Side-chain preferences of a minibinder for the Brochothrix UPF0178 protein BTBSAS_180034

The surface that the binder covers on BTBSAS_180034, a UPF0178 protein from Brochothrix, is mostly helical and mixes nonpolar patches with acidic and basic side chains. The binder is a 67-residue miniprotein that meets it mainly through two helices and the loop between them. All structures and binding changes described here are a computational model's predictions, not experimental observations.

Target sequence: MFNGRSYPAVTDVIVDADACPVKEEVAEIAANFNIPVVYVASYNHFSINRSGNWVYVDTMKEAADMKIVNLAKRTTLVITQDIGLASLLLAKAALVINQYGVIYDENTIDGSLERRYLAAKQRRQGVHSKGPKAFTFENRLDFKKRFVSYLETME

Starting binder: MSEREHWRRLINRVLRYYRRYKDDEDARPLSVYQLRILYFLVKGRPGEGMTPEEIEAELERVDRELQ

Modelled complex:
Amino acid sequence: MFNGRSYPAVTDVIVDADACPVKEEVAEIAANFNIPVVYVASYNHFSINRSGNWVYVDTMKEAADMKIVNLAKRTTLVITQDIGLASLLLAKAALVINQYGVIYDENTIDGSLERRYLAAKQRRQGVHSKGPKAFTFENRLDFKKRFVSYLETME
Amino acid sequence: MSEREHWRRLINRVLRYYRRYKDDEDARPLSVYQLRILYFLVKGRPGEGMTPEEIEAELERVDRELQ
Repeated sequence: MFNGRSYPAVTDVIVDADACPVKEEVAEIAANFNIPVVYVASYNHFSINRSGNWVYVDTMKEAADMKIVNLAKRTTLVITQDIGLASLLLAKAALVINQYGVIYDENTIDGSLERRYLAAKQRRQGVHSKGPKAFTFENRLDFKKRFVSYLETME
Repeated sequence: MSEREHWRRLINRVLRYYRRYKDDEDARPLSVYQLRILYFLVKGRPGEGMTPEEIEAELERVDRELQ
């Protein structure tokens, strides 16, 4: 136990950035805690005018994920929408959360993975899935509250 | 849960999904992807030139060592 928590104090944040809707919120909040943030993105989304510490990788599907797993350590908080990547980080990172600030954990990961596999199968059978839901202002507020709570130290 | 137990759980999860879906044309790519990333995570290097079956065998060996 780490001061009443199931994870150690967070020392750095890594963002799987290509589709992350909360990049600005992460930067703002982490700066208030003096915690460094690294954004990992493919070269397909390269922009000269981005602020923050950005690491760009080859457009190969696996390159960004390999960079993230390589950079993550026991005290890293990782933010990703990708359940497949999240499931692999549970053994290495302090905490893995999604764009809503919800923790990926061992008790829920199998259900989420199974749904991902079934969704792939349904698309091939001609079942049309809905597009992604819009990311709301309430979603941003929920993320911010949760993210702050993960960075706080108890003194 | 010990670090050994965390790694064994992860390896066994990835192996379970690979075995279940490896012959499913639609789901196999995700299962192979997870094998390859896990291999990199465990070994610190990509499994270049290895088949999914070779990666599976190596991860089984690692699991036995963690036992």

At the start, binder helix 1 runs past target A91, L113 and Y117, and its arginines pair with target E106, D110 and E114. The acidic loop that follows faces target K121 and R124. Binder helix 2 covers target G84, S87 and L88 and the stretch from E62 to N70. Each trial mutates the running best and is compared with it.

1. Binder mutation Y17→F, in helix 1, is predicted to destabilize the complex. The tyrosine rests against target L113, E114 and Y117 and hydrogen-bonds to the backbone of target D110. Phenylalanine keeps the ring but lacks the hydroxyl, which may matter in this setting, although the variant has no reliable modelled structure to confirm it. The start remains the running best.

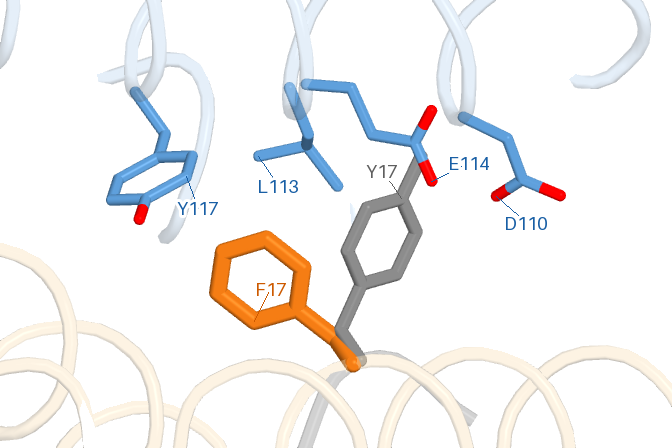
Binder Y17→F beside target D110, L113, E114 and Y117, with the old side chain in gray, the new one in orange and target residues in blue. In every panel, a dashed line is a polar contact in that particular model; the discussion ignores those that don't recur across predictions.

2. Combining R13→M in binder helix 1 with I37→V and F40→R in helix 2 gives a predicted loss. Binder R13 forms salt bridges with target E106 and D110, which methionine cannot make, while binder I37 and F40 both cover target M66 and V69. Lost charge pairing or poorer nonpolar packing could be responsible, but the mutations come together and the new arrangement is uncertain. None is kept.

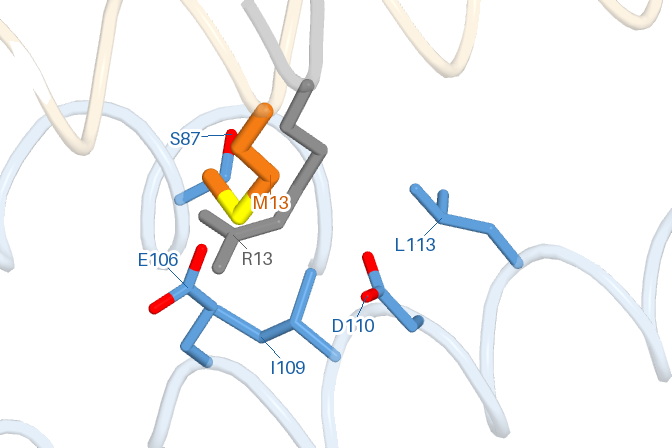
Binder R13→M among target S87, E106, I109, D110 and L113.

3. With L38→F in binder helix 2, predicted binding is about the same. Leucine only grazes target L88, whereas phenylalanine packs against it. The binder also shifts: its Y17 gains contact with target S87 and I109, but its L10 leaves target L88 for A91 and its R13 loses the salt bridge to target D110. Gains and losses appear to cancel, and L38 stays.

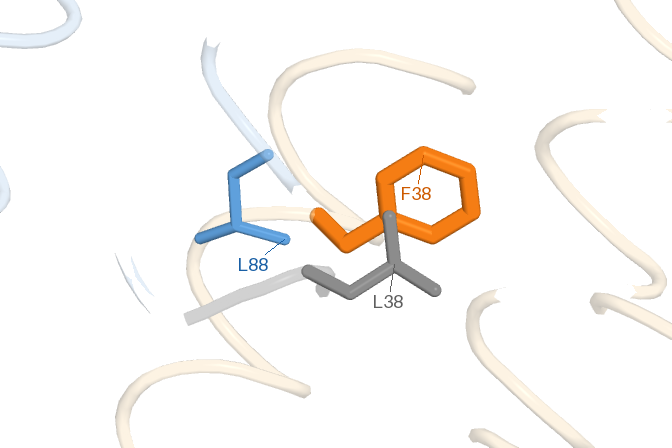
Binder L38→F next to target L88.

4. The mutation I37→F in binder helix 2 is strongly disfavored by the calculation. Isoleucine sits among target E62, M66, V69 and L88. The model cannot place the variant with confidence, but a reasonable inference is that a large, rigid ring does not fit this enclosed site. The running best is unchanged.

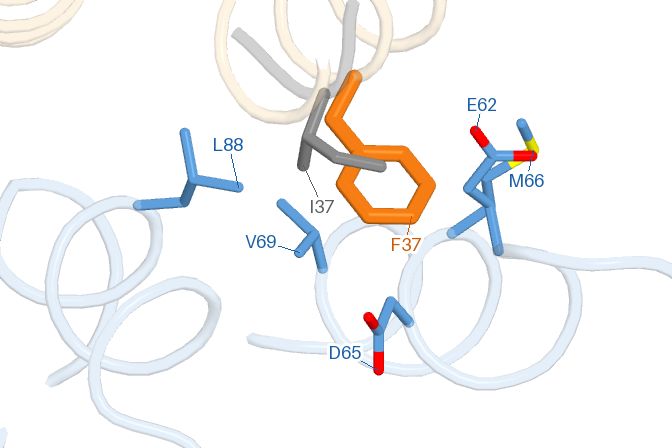
Binder I37→F with target E62, D65, M66, V69 and L88.

5. A binder carrying Y21→A in helix 1 is less likely to bind, by the model. The tyrosine hydrogen-bonds to target E114 and leans on target Y117. No dependable structure emerges for the variant, but a methyl group cannot form that bond and is probably too short to replace the packing. Y21 is retained.

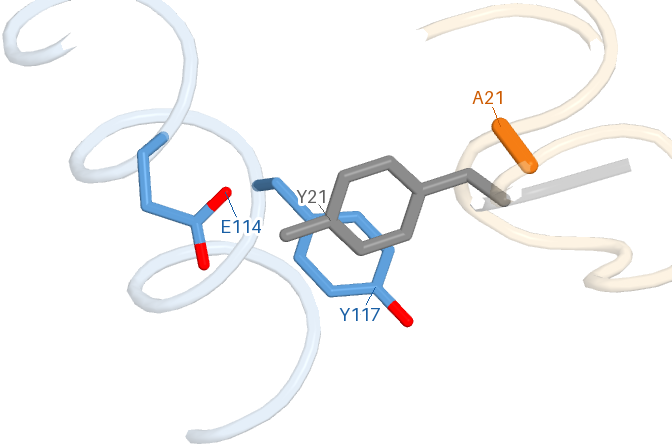
Binder Y21→A near target E114 and Y117.

6. In binder helix 1, H6→R brings a predicted gain. Histidine hardly reaches target A91, while the longer arginine packs against it, at the price of bringing a positive charge near target R74. Arginine has a hydrocarbon stem as well as a charged tip, and the added contact may outweigh the repulsion. This variant becomes the running best.

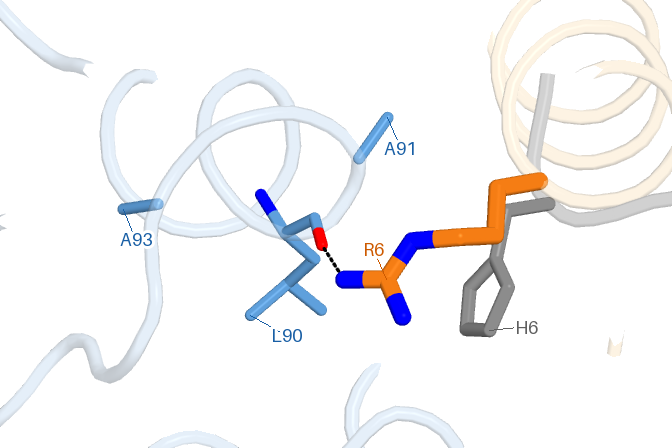
Binder H6→R alongside target L90, A91 and A93.

7. The mutation Y33→L in binder helix 2 is predicted to stabilize the complex. Tyrosine contacts target E62 and hydrogen-bonds to target D65; leucine gives up that bond and lies against target K61 and E62. Salt bridges also appear from binder R36 to target E62 and from binder R9 to target E106. The benefit may therefore come from how the surrounding interface settles. L33 is carried forward.

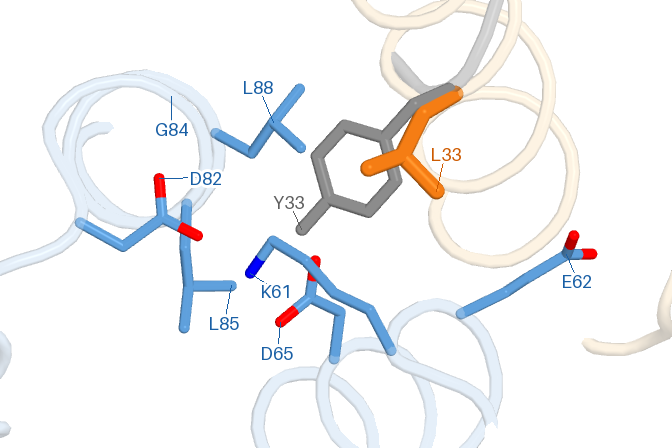
Binder Y33→L with nearby target residues, including K61, E62 and D65.

8. Together, L33→E, Q34→L and I37→P in binder helix 2 produce a large predicted loss. The glutamate pairs with target R116 but also approaches the like-charged target D82. Leucine at 34 still touches target G84, yet loses the glutamine's hydrogen bonds to that residue's backbone and to target S87. Proline at 37 keeps most of the isoleucine's partners, but it lacks a backbone NH and tends to disrupt helices. Any of these could contribute, and the set is dropped.

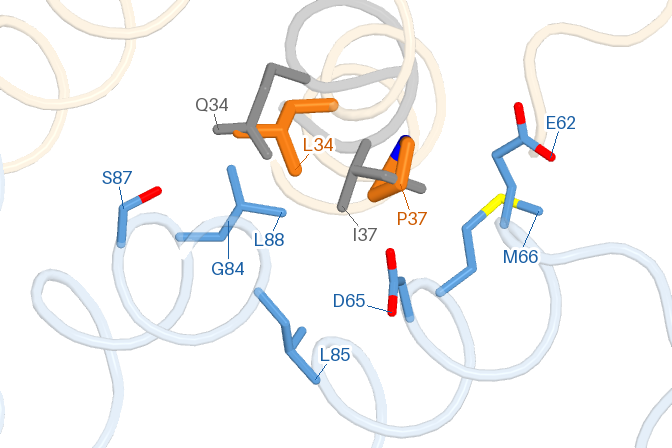
Binder I37→P and Q34→L facing target E62, D65, M66, G84, S87 and L88.

9. The pair L41→W, in binder helix 2, and P46→W, in the loop after it, makes the design much less likely to bind, by the model. In the running best, the leucine contacts target V69 and L88, and the proline contacts target M66. Two bulky indole rings may overcrowd this end of the interface, though there is no trustworthy structure in which to check. Neither is kept.

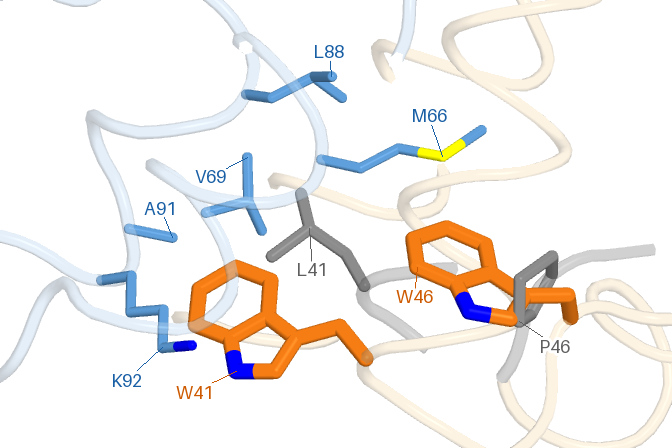
Binder L41→W and P46→W with target M66, V69, L88, A91 and K92.

10. W7→I in binder helix 1, together with S31→V in helix 2, is favored by the calculation. Isoleucine gives up most of the tryptophan's contact with target A91. Valine keeps position 31 against target Y117, although the hydrogen bond from the binder backbone is lost. Nearby, binder Y17 gains a hydrogen bond to target D110 and binder Y21 packs against target E114, while binder D24 loses its salt bridge to target K121. Nonpolar valine may suit the face of the target tyrosine, but neither mutation is tested alone. Both enter the running best.

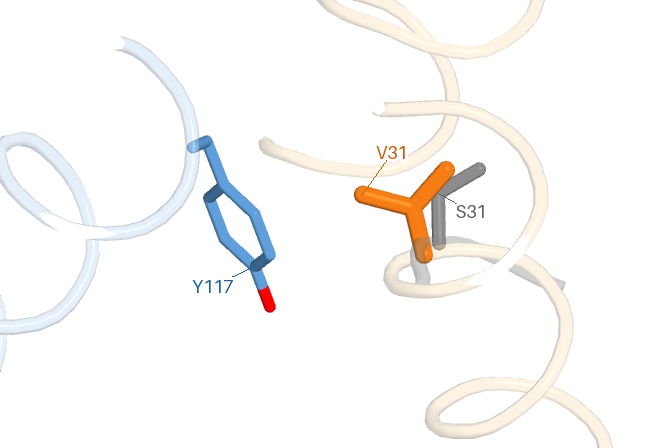
Binder S31→V beside target Y117.

11. Introducing E3→M and L10→Y into binder helix 1 is predicted to destabilize the complex greatly. Position 3 only brushes the target with either side chain. At position 10, leucine packs against target L88, whereas tyrosine lies against target L90, A91 and E106 and hydrogen-bonds to E106. Losing the leucine's fit, or the negative charge near target R74, may be costly, but the contacts do not clearly account for so large an effect. Both mutations are discarded.

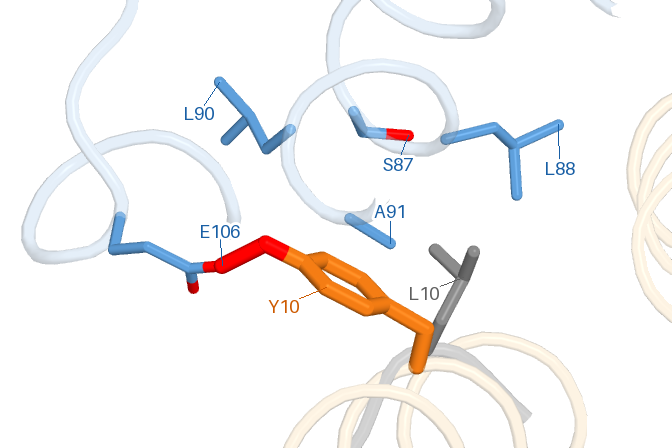
Binder L10→Y among target S87, L88, L90, A91 and E106.

12. The reversion L33→Y in binder helix 2 is roughly neutral in the calculation. Tyrosine keeps the contact with target E62 and restores the hydrogen bond to target D65, while binder R36 and I37 lose packing on those two residues, respectively. Read alongside trial 7, this suggests that leucine's advantage depends on the rest of the binder. The running best keeps L33.

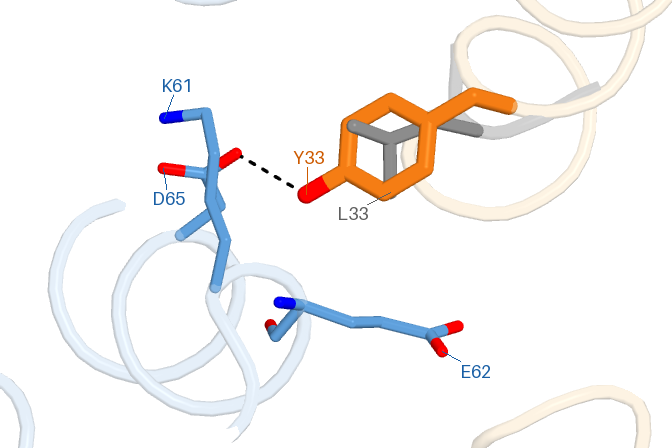
Binder L33→Y near target K61, E62 and D65.

13. The binder mutations Y17→F in helix 1, L38→A in helix 2 and G47→P in the following loop give a predicted gain. Phenylalanine loses the hydrogen bonds to target D110 but packs against target D110, L113, E114 and Y117. Alanine, like the leucine before it, scarcely meets target L88, and proline makes a faint new contact with target M66. Since Y17→F alone is disfavored in trial 1, its companions or the mutations adopted since then probably make the difference; proline might, for example, stiffen the loop. All three are carried forward.

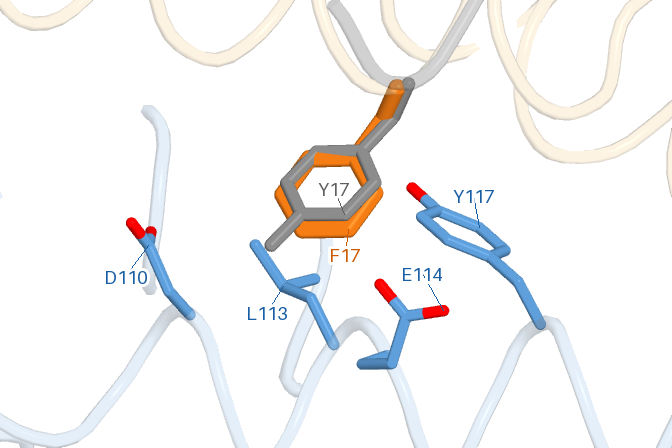
Binder Y17→F against target D110, L113, E114 and Y117.

14. Y21→W in binder helix 1 leaves predicted stability essentially unchanged. Tryptophan gives up the hydrogen bond and packing with target E114, but stays on target Y117 and reaches target L118. Given the predicted loss with alanine in trial 5, a large ring seems to matter more here than that particular hydrogen bond. Y21 stays.

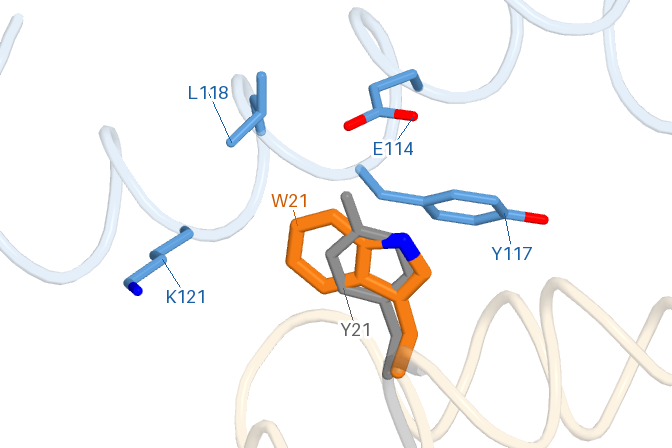
Binder Y21→W with target E114, Y117, L118 and K121.

15. With D24→N in the acidic loop and I37→T in helix 2, the binder is about as likely to bind as before, by the model. Asparagine loses the salt bridge to target R124 and most of the contact with target K121. Threonine holds on to target D65 and L88 but not E62 or M66. It is compact and β-branched like isoleucine, which may explain the tolerance. If so, the similarly shaped valine may not be the main problem in trial 2. The running best stands.

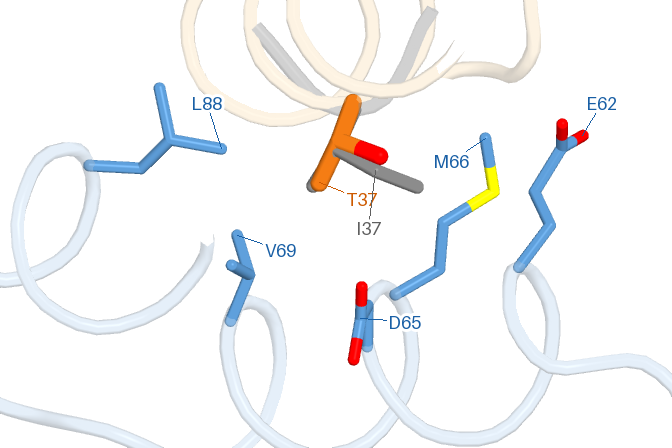
Binder I37→T among target E62, D65, M66, V69 and L88.

16. Pairing R6→A in binder helix 1 with D26→E in the acidic loop yields no clear predicted gain or loss. Alanine still packs against target A91. It loses the arginine's hydrogen bond to that residue's backbone and its contact with target R74, but also escapes the charge repulsion. This fits the idea that packing on target A91, more than charge, lies behind trial 6. Glutamate stays against target A120 and R124 without the salt bridge. Neither mutation is adopted.

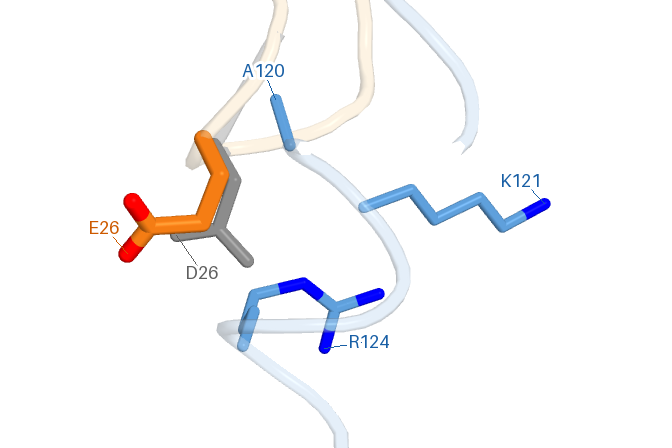
Binder D26→E beside target A120, K121 and R124.

17. The combination of R20→N in binder helix 1 and F40→W in helix 2 is disfavored by the calculation. The short, neutral asparagine loses the salt bridge to target E114 and finds no lasting partner. Phenylalanine spans target M66, V69 and N70, whereas tryptophan, though larger, holds only M66. Binder P46 also loses its contact with target M66. Either mutation could explain the result, and both are dropped.

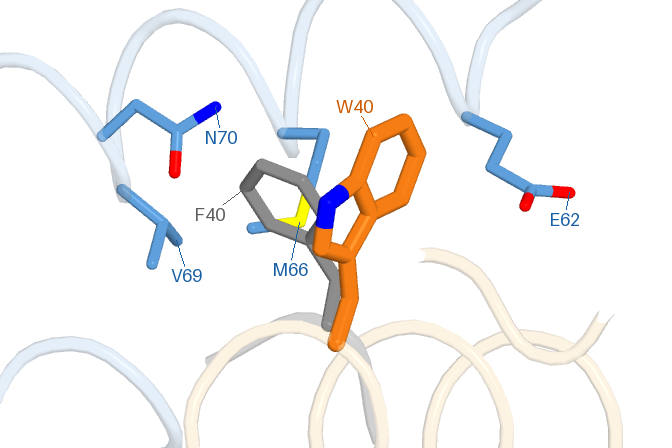
Binder F40→W with target E62, M66, V69 and N70.

The best design overall is the one from trial 13. It carries H6→R, W7→I, Y17→F, S31→V, Y33→L, L38→A and G47→P, shows a large predicted gain over the start, and has a confidently modelled interface.

Final binder: MSERERIRRLINRVLRFYRRYKDDEDARPLVVLQLRIAYFLVKGRPPEGMTPEEIEAELERVDRELQ

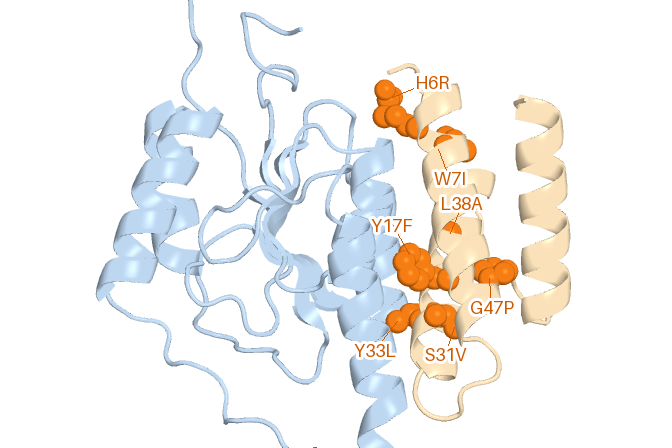
The whole final complex, with the target in pale blue, the binder in pale orange and the side chains that differ from the start as orange spheres.

Against this target, the predictions favor well-fitted nonpolar packing flanked by complementary charges. On binder helix 1, that means leucine at 10 against target L88 and A91, aromatic rings at 17 and 21 against target Y117, and a side chain at 6 that packs against target A91. Arginines at 13, 16 and 20 face the acidic target residues E106, D110 and E114. Variants lacking R13 or R20 are disfavored, though each carries other mutations too.

On binder helix 2, the favored design has valine at 31, leucine or tyrosine at 33, and a glutamine at 34 that hydrogen-bonds to target G84 and S87. It has a compact, branched residue at 37 and phenylalanine at 40 over target M66 and V69. Binder position 38 and the individual salt bridges of the acidic loop appear more forgiving.

The predictions argue most directly against a bulky ring at binder position 37 and against trimming 21 to alanine. Combined mutations also suggest caution with proline inside helix 2, tyrosine at 10, and tryptophan at 40, 41 or 46. On this surface, a larger side chain or an extra hydrogen bond does not by itself bring a predicted gain.